Designing a minibinder for a WxL domain-containing protein

The target, a WxL domain-containing protein from Bacilli: MKKIILSAMLCGGMLLGVANSGVAHAADKLTGNTTATATVTKGDVTLDIDSAINFDPQPLSGDVNFGSQDVNYKVTDYSGDTKGYQLSAKLGDTDATRTVKIGDATLSDAAAVVASKDSNIVGENADKLSVSLEYNGIKEVKDYSTAIQWNLTKTQTEQITE

The starting binder, 91 residues long: SKKIRYSLSKQDKAEKKAEKFKKEKGLVAVNSPFLFFDDDNLVLEVGFTDKDGDQTKYAYEKIDGKITPKDDYSDDAEDFADAAKEVLKDN

Here is the predicted structure of the unmutated complex.
Amino acid sequence: MKKIILSAMLCGGMLLGVANSGVAHAADKLTGNTTATATVTKGDVTLDIDSAINFDPQPLSGDVNFGSQDVNYKVTDYSGDTKGYQLSAKLGDTDATRTVKIGDATLSDAAAVVASKDSNIVGENADKLSVSLEYNGIKEVKDYSTAIQWNLTKTQTEQITE
Amino acid sequence: SKKIRYSLSKQDKAEKKAEKFKKEKGLVAVNSPFLFFDDDNLVLEVGFTDKDGDQTKYAYEKIDGKITPKDDYSDDAEDFADAAKEVLKDN
Repeated sequence: MKKIILSAMLCGGMLLGVANSGVAHAADKLTGNTTATATVTKGDVTLDIDSAINFDPQPLSGDVNFGSQDVNYKVTDYSGDTKGYQLSAKLGDTDATRTVKIGDATLSDAAAVVASKDSNIVGENADKLSVSLEYNGIKEVKDYSTAIQWNLTKTQTEQITE
Repeated sequence: SKKIRYSLSKQDKAEKKAEKFKKEKGLVAVNSPFLFFDDDNLVLEVGFTDKDGDQTKYAYEKIDGKITPKDDYSDDAEDFADAAKEVLKDN
């Protein structure tokens, strides 16, 4: 239980810890003071990320490269922890003809870290990712779509045990 | 612009519940819980590895306020269900 507690200053902070200092002389009785106490509590961390990106149409061929498009995201962090965050992505299905990449990561139905920050600011942290799309060995003229599923976590503080 | 938004406090709660479940069941590893939106539905996926190296995946989806296991992802989804309900419930 680490609640450490000590919050507070319920009162006594002014009198008990210095009992031998003479703080209780007559001037203290003829004047007063007031301690104003206020607490800032932990806020939330939220992710806002583009729900859609659209690639330019490409003509059918054996291999179709749609190139890259940006996905914009924003991490709004009022937690008081500025040690960064990780953004992970996975695909909503499997398709052997499809290749989706973000940076060095080739996405699959297993989650991969696609952004990792060792620090962040309090408030809004905006950034973007470049998503590339390619299909190999497709034969149909149709609309192709891919679901990308995103997960945000806070970067864990490494504990150094001595 | 159209954005997907969720609170990281649910992710933190999911991580704590998954670690507790791992310890209670004597499992050797937990994959990081993956909290995400599938369309408009919030989904929690969590995986565990037992002492023999076998993996079990639990998945739960919130649809219209009701939290149910996703059949495609788990064989024994009831084992983690109470924890998943606590993660996915409205605050």

The site consists mainly of target strands, spanning Val45 to Asp50 and Gln149 to Thr153 and including Asn72, Ser88 and Lys90. Loops add Asp44, Ser51, Ala111 and Lys154. Every structure here is computed, and each gain, loss or tie is an estimate rather than a measurement.

What does glutamine in place of Tyr6 do in the binder's first strand? This candidate outperforms the starting design in silico. Tyrosine lies against the target's Leu152 and hydrogen-bonds to its backbone. Glutamine gives that up but pairs backbone to backbone with the target's Leu47, while the binder's Arg5 gains contact with target Asp48 and its Ser9 bonds to target Asp44. Removing the bulky ring may let the strands align more closely. Gln6 is carried forward.

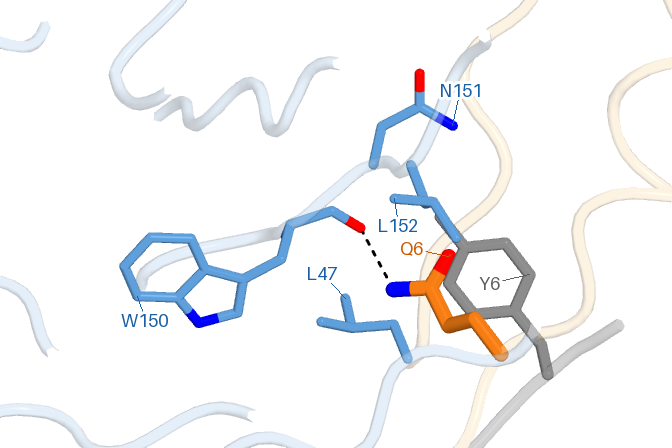
Glutamine (orange) in place of Tyr6 (gray), with the target's Leu47, Trp150, Asn151 and Leu152 in blue. Here and below, any dashes link polar atoms that lie close in one sampled model; the text counts only contacts that most of the models share.

How does threonine in place of Phe36 fare in the third strand? Computed binding goes down, and the best design so far keeps phenylalanine. Both side chains touch the target's Gln149, and threonine adds a hydrogen bond to the backbone of target Trp150, so the contacts do not account for the drop.

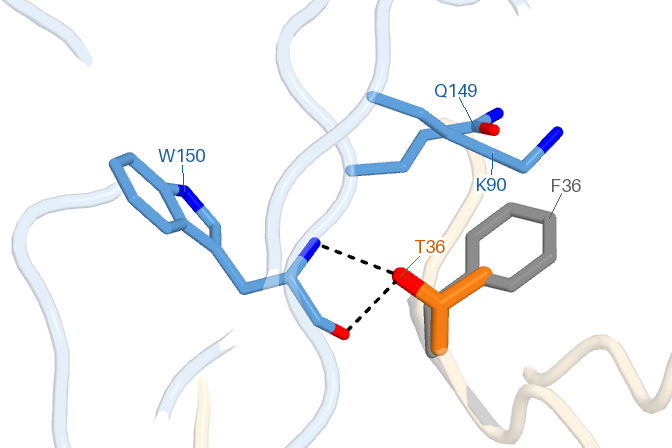
Threonine in place of Phe36, with target Lys90, Gln149 and Trp150.

What about tyrosine in place of Ile4, in the first strand? It scores above the best design so far and is kept. Either residue pairs its backbone with the target's Ile49 and rests against target Ser51, but the binder's Lys2 now reaches Ser51 too. The broad ring may help seat this end of the strand.

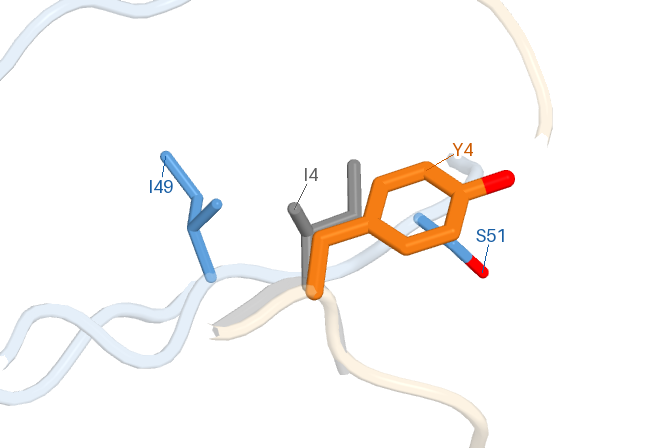
Tyrosine in place of Ile4, with target Ile49 and Ser51.

What happens with aspartate in place of Ser9, in the first helix? Computed binding holds about level, and serine stays. Serine bonds to the target's Asp44 through both backbone and side chain. Aspartate retains the backbone bond and touches Asp44, bringing like charges together at little apparent cost.

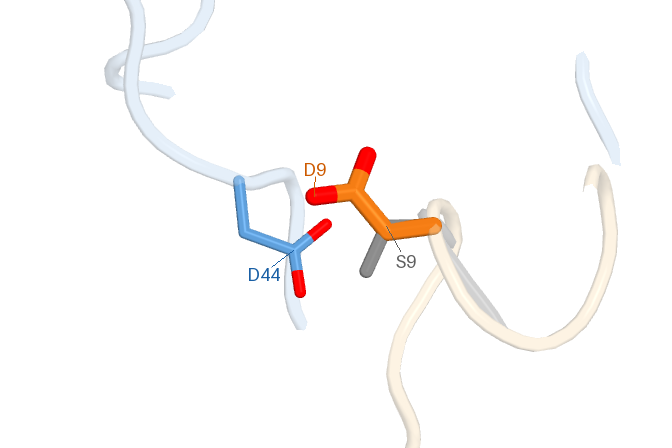
Aspartate in place of Ser9, with target Asp44.

Does lysine in place of Asp75, in the second helix, matter? The candidate roughly ties in silico and is not adopted. Neither residue makes lasting contact with the target, which probably explains why reversing the charge has so little effect.

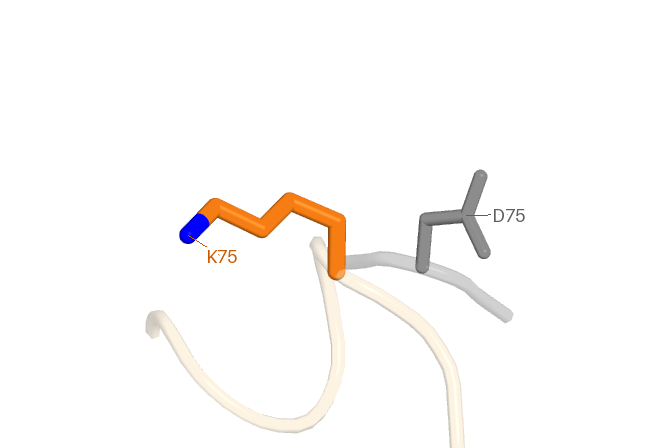
Lysine in place of Asp75, with no target residue near enough to draw.

What comes of histidine in place of Leu8, in the first helix? Computed binding falls sharply, so leucine remains. Leucine pairs its backbone with the target's Val45 and nestles among that residue, Leu152, Thr153 and Lys154. Histidine keeps most of this and bonds to the Lys154 backbone, but loses Leu152, and the binder's Ser9 lets go of target Asp44. A flat, polar ring seems a poor match for this partly hydrophobic spot.

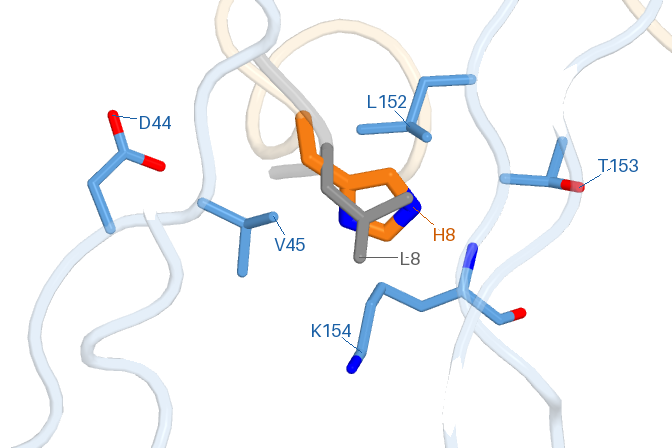
Histidine in place of Leu8, with target Asp44, Val45 and Leu152 to Lys154.

How does leucine in place of Tyr4 compare? It underperforms the best design so far in silico and is set aside. The backbone pairing with target Ile49 and the contact with target Ser51 both persist, leaving no clear explanation. Since tyrosine also surpasses isoleucine, an aromatic ring may suit the position better than an aliphatic chain.

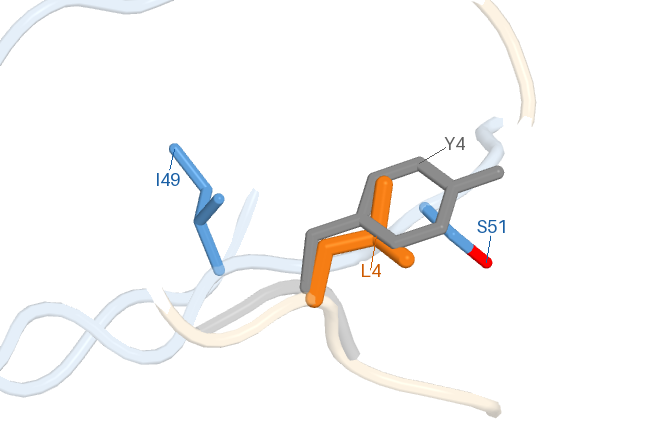
Leucine in place of Tyr4, with target Ile49 and Ser51.

And valine in place of Leu8? This candidate scores below the best design so far, though by less than histidine does, and is dropped. Valine still meets the target's Val45, Leu152 and Lys154 but no longer reaches Thr153. It is hydrophobic like leucine, yet probably too short to fill the space.

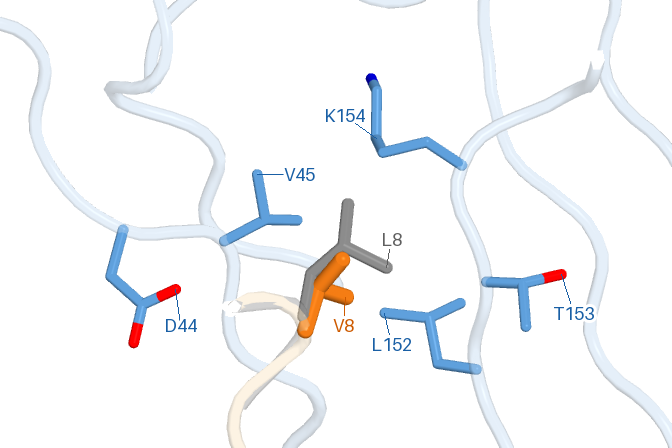
Valine in place of Leu8, with target Asp44, Val45 and Leu152 to Lys154.

What follows from valine in place of Phe34, in the third strand? Computed binding drops steeply, and phenylalanine stays. Its ring spreads across the target's Ser88, Lys90, Ala111, Gln149, Trp150 and Asn151. With valine, the binder cannot be placed reliably on the target, which suggests that the large ring anchors the complex.

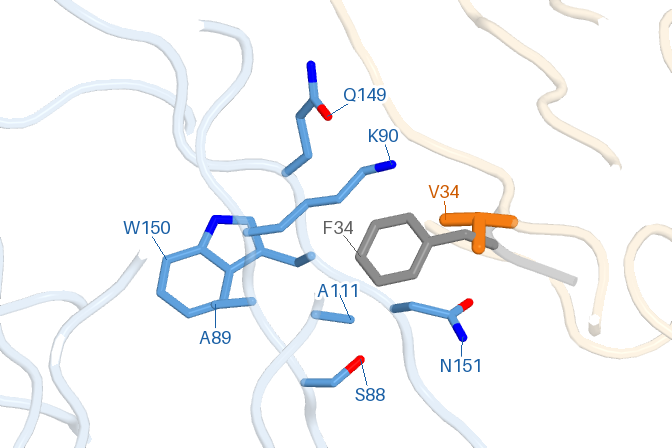
Valine in place of Phe34, with target Ser88 to Lys90, Ala111 and Gln149 to Asn151.

Does serine in place of Lys3 alter things in the first strand? It underperforms in silico, so lysine is retained. Lysine lies along the target's Asp48 and Ile49 and forms a salt bridge with Asp50, whereas serine touches only Ile49. A long, positive side chain appears to suit this acidic stretch.

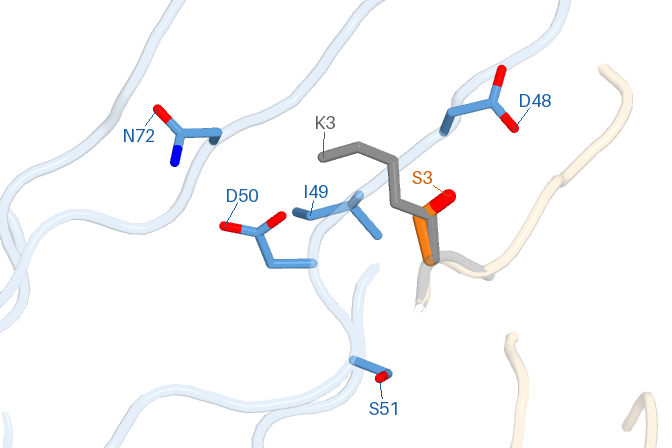
Serine in place of Lys3, with target Asp48 to Ser51 and Asn72.

What is the effect of leucine in place of Gln6? Computed binding goes up, and this becomes the best design so far. By now glutamine touches the target's Leu47 and bonds to the backbone of Trp150. Leucine preserves the backbone pairing and contact with Leu47, and trades the Trp150 bond for packing against Trp150 and Asn151, while the binder's Phe34 slips off target Ser88. A medium-sized hydrophobic side chain seems to fit between the target strands better than an amide or a bulky ring.

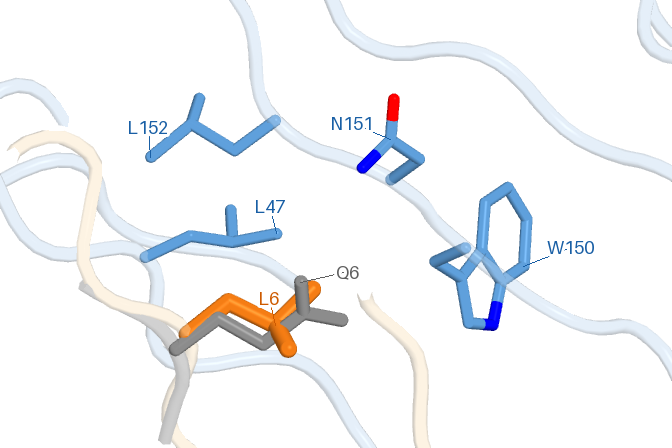
Leucine in place of Gln6, with target Leu47 and Trp150 to Leu152.

How about lysine in place of Arg5, next door? The two score about the same, and arginine stays. Both touch the target's Thr46 and form a salt bridge with Asp48, though lysine packs less against that aspartate. The shared positive charge may be what counts.

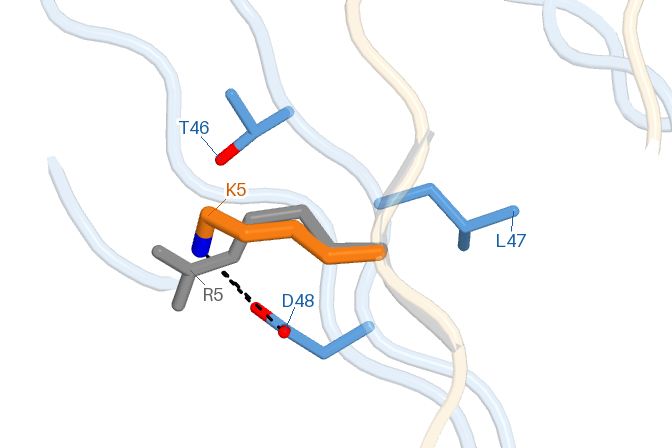
Lysine in place of Arg5, with target Thr46, Leu47 and Asp48.

What does histidine in place of Leu8 do now that the binder has Leu6? It again scores far below the best design so far and is discarded. Contact with target Leu152 disappears as before, and Leu6 loses target Trp150. The binder's Phe34 and Phe36 pick up target Ser88 and Lys90 respectively, apparently too little to compensate.

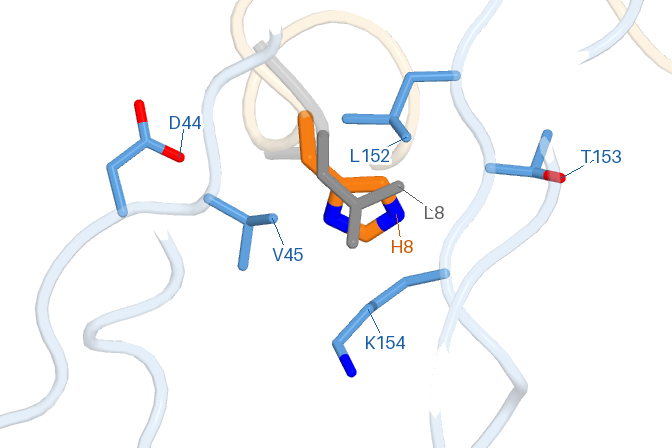
Histidine in place of Leu8, with target Asp44, Val45 and Leu152 to Lys154.

Where does isoleucine in place of Leu35, in the third strand, land? Computed binding is essentially unchanged, and leucine is kept. Both residues bond to the target's Asn151 through their backbone, which may be why the side chain makes little difference. The binder's Arg5 loses its packing against target Asp48 without evident penalty.

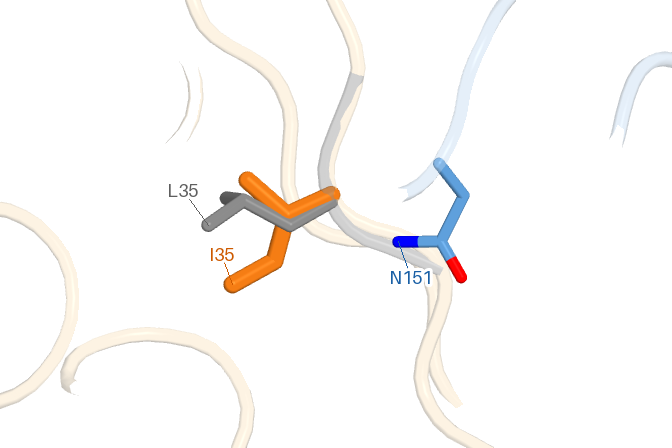
Isoleucine in place of Leu35, with target Asn151.

What happens with asparagine in place of Phe34? The candidate underperforms by a wide margin in silico and is not kept. The ring's broad packing gives way to a hydrogen bond with target Gln149. The binder's Leu8 and Gln11 also leave target Thr153, and its Leu35 releases target Asn151, although its Lys3 gains a bond to the target's Asn72 backbone. As with valine, a small side chain seems unable to hold this region in place.

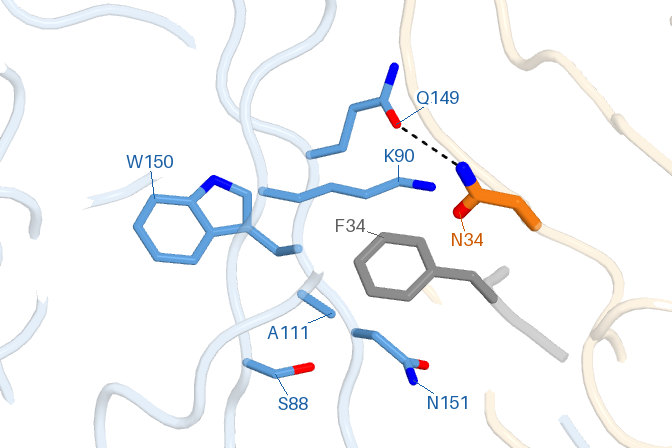
Asparagine in place of Phe34, with target Ser88, Lys90, Ala111 and Gln149 to Asn151.

Does histidine in place of Ser9 make a difference? It scores about even with the best design so far, which keeps serine. The side-chain bond to target Asp44 goes while the backbone bond remains. Together with the aspartate result, this suggests that the position contributes mainly through its backbone.

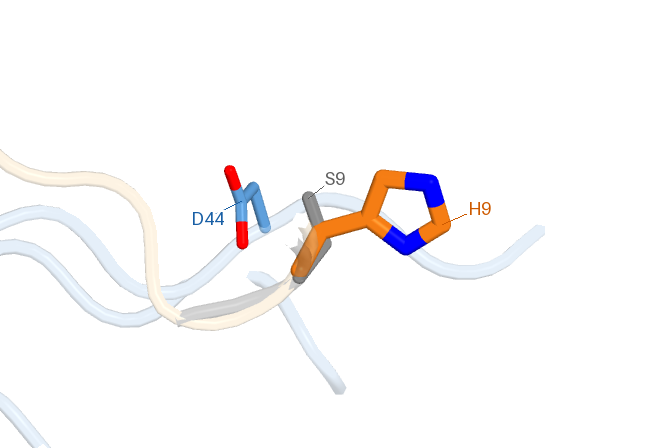
Histidine in place of Ser9, with target Asp44.

How does threonine in place of Phe36 fare alongside the binder's Tyr4 and Leu6? This time computed binding goes up, and the change is adopted. As earlier, threonine keeps the contact with target Gln149 and adds a bond to the target's Trp150 backbone. Leu6 now also touches Trp150 and might make that bond more useful, but the contacts alone do not explain the reversal.

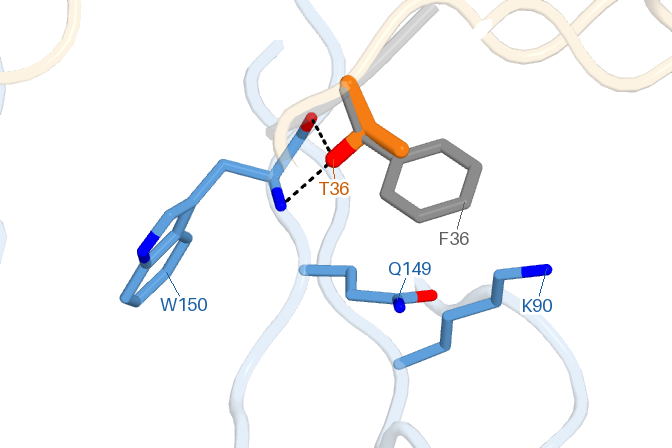
Threonine in place of Phe36, with target Lys90, Gln149 and Trp150.

The best design overall carries Tyr4, Leu6 and Thr36. It far outperforms the start in silico, and its interface is predicted with confidence.

Its sequence: SKKYRLSLSKQDKAEKKAEKFKKEKGLVAVNSPFLTFDDDNLVLEVGFTDKDGDQTKYAYEKIDGKITPKDDYSDDAEDFADAAKEVLKDN

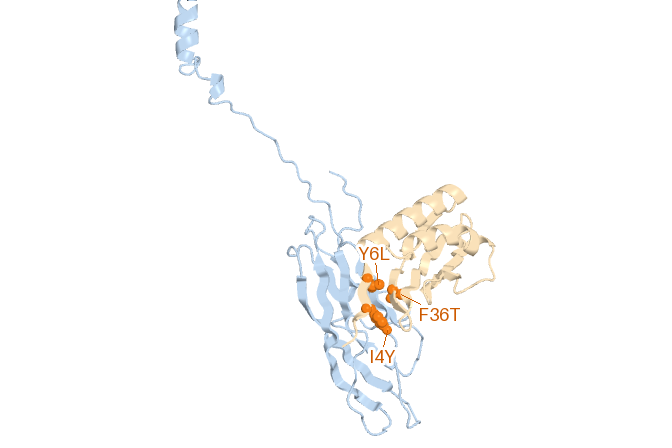
The final complex, with the target in pale blue, the binder in pale orange and the changed side chains as orange spheres.

For this target, the predictions favor a binder whose backbone pairs along the target's Val45 to Ser51. On the binder, they favor lysine at position 3 for target Asp50, tyrosine at 4 beside target Ser51, and either arginine or lysine at 5 for target Asp48. Leucine is preferred at 6, against target Leu47 and Trp150, and at 8, among target Val45 and Leu152 to Lys154. Phenylalanine at 34 appears to be an anchor, while threonine at 36 helps only in the design with Tyr4 and Leu6. Positions 9, 35 and 75 tolerate the changes tried. The predictions weigh most heavily against a small side chain at 34 or histidine at 8, and also disfavor valine at 8, serine at 3 and an aliphatic residue at 4.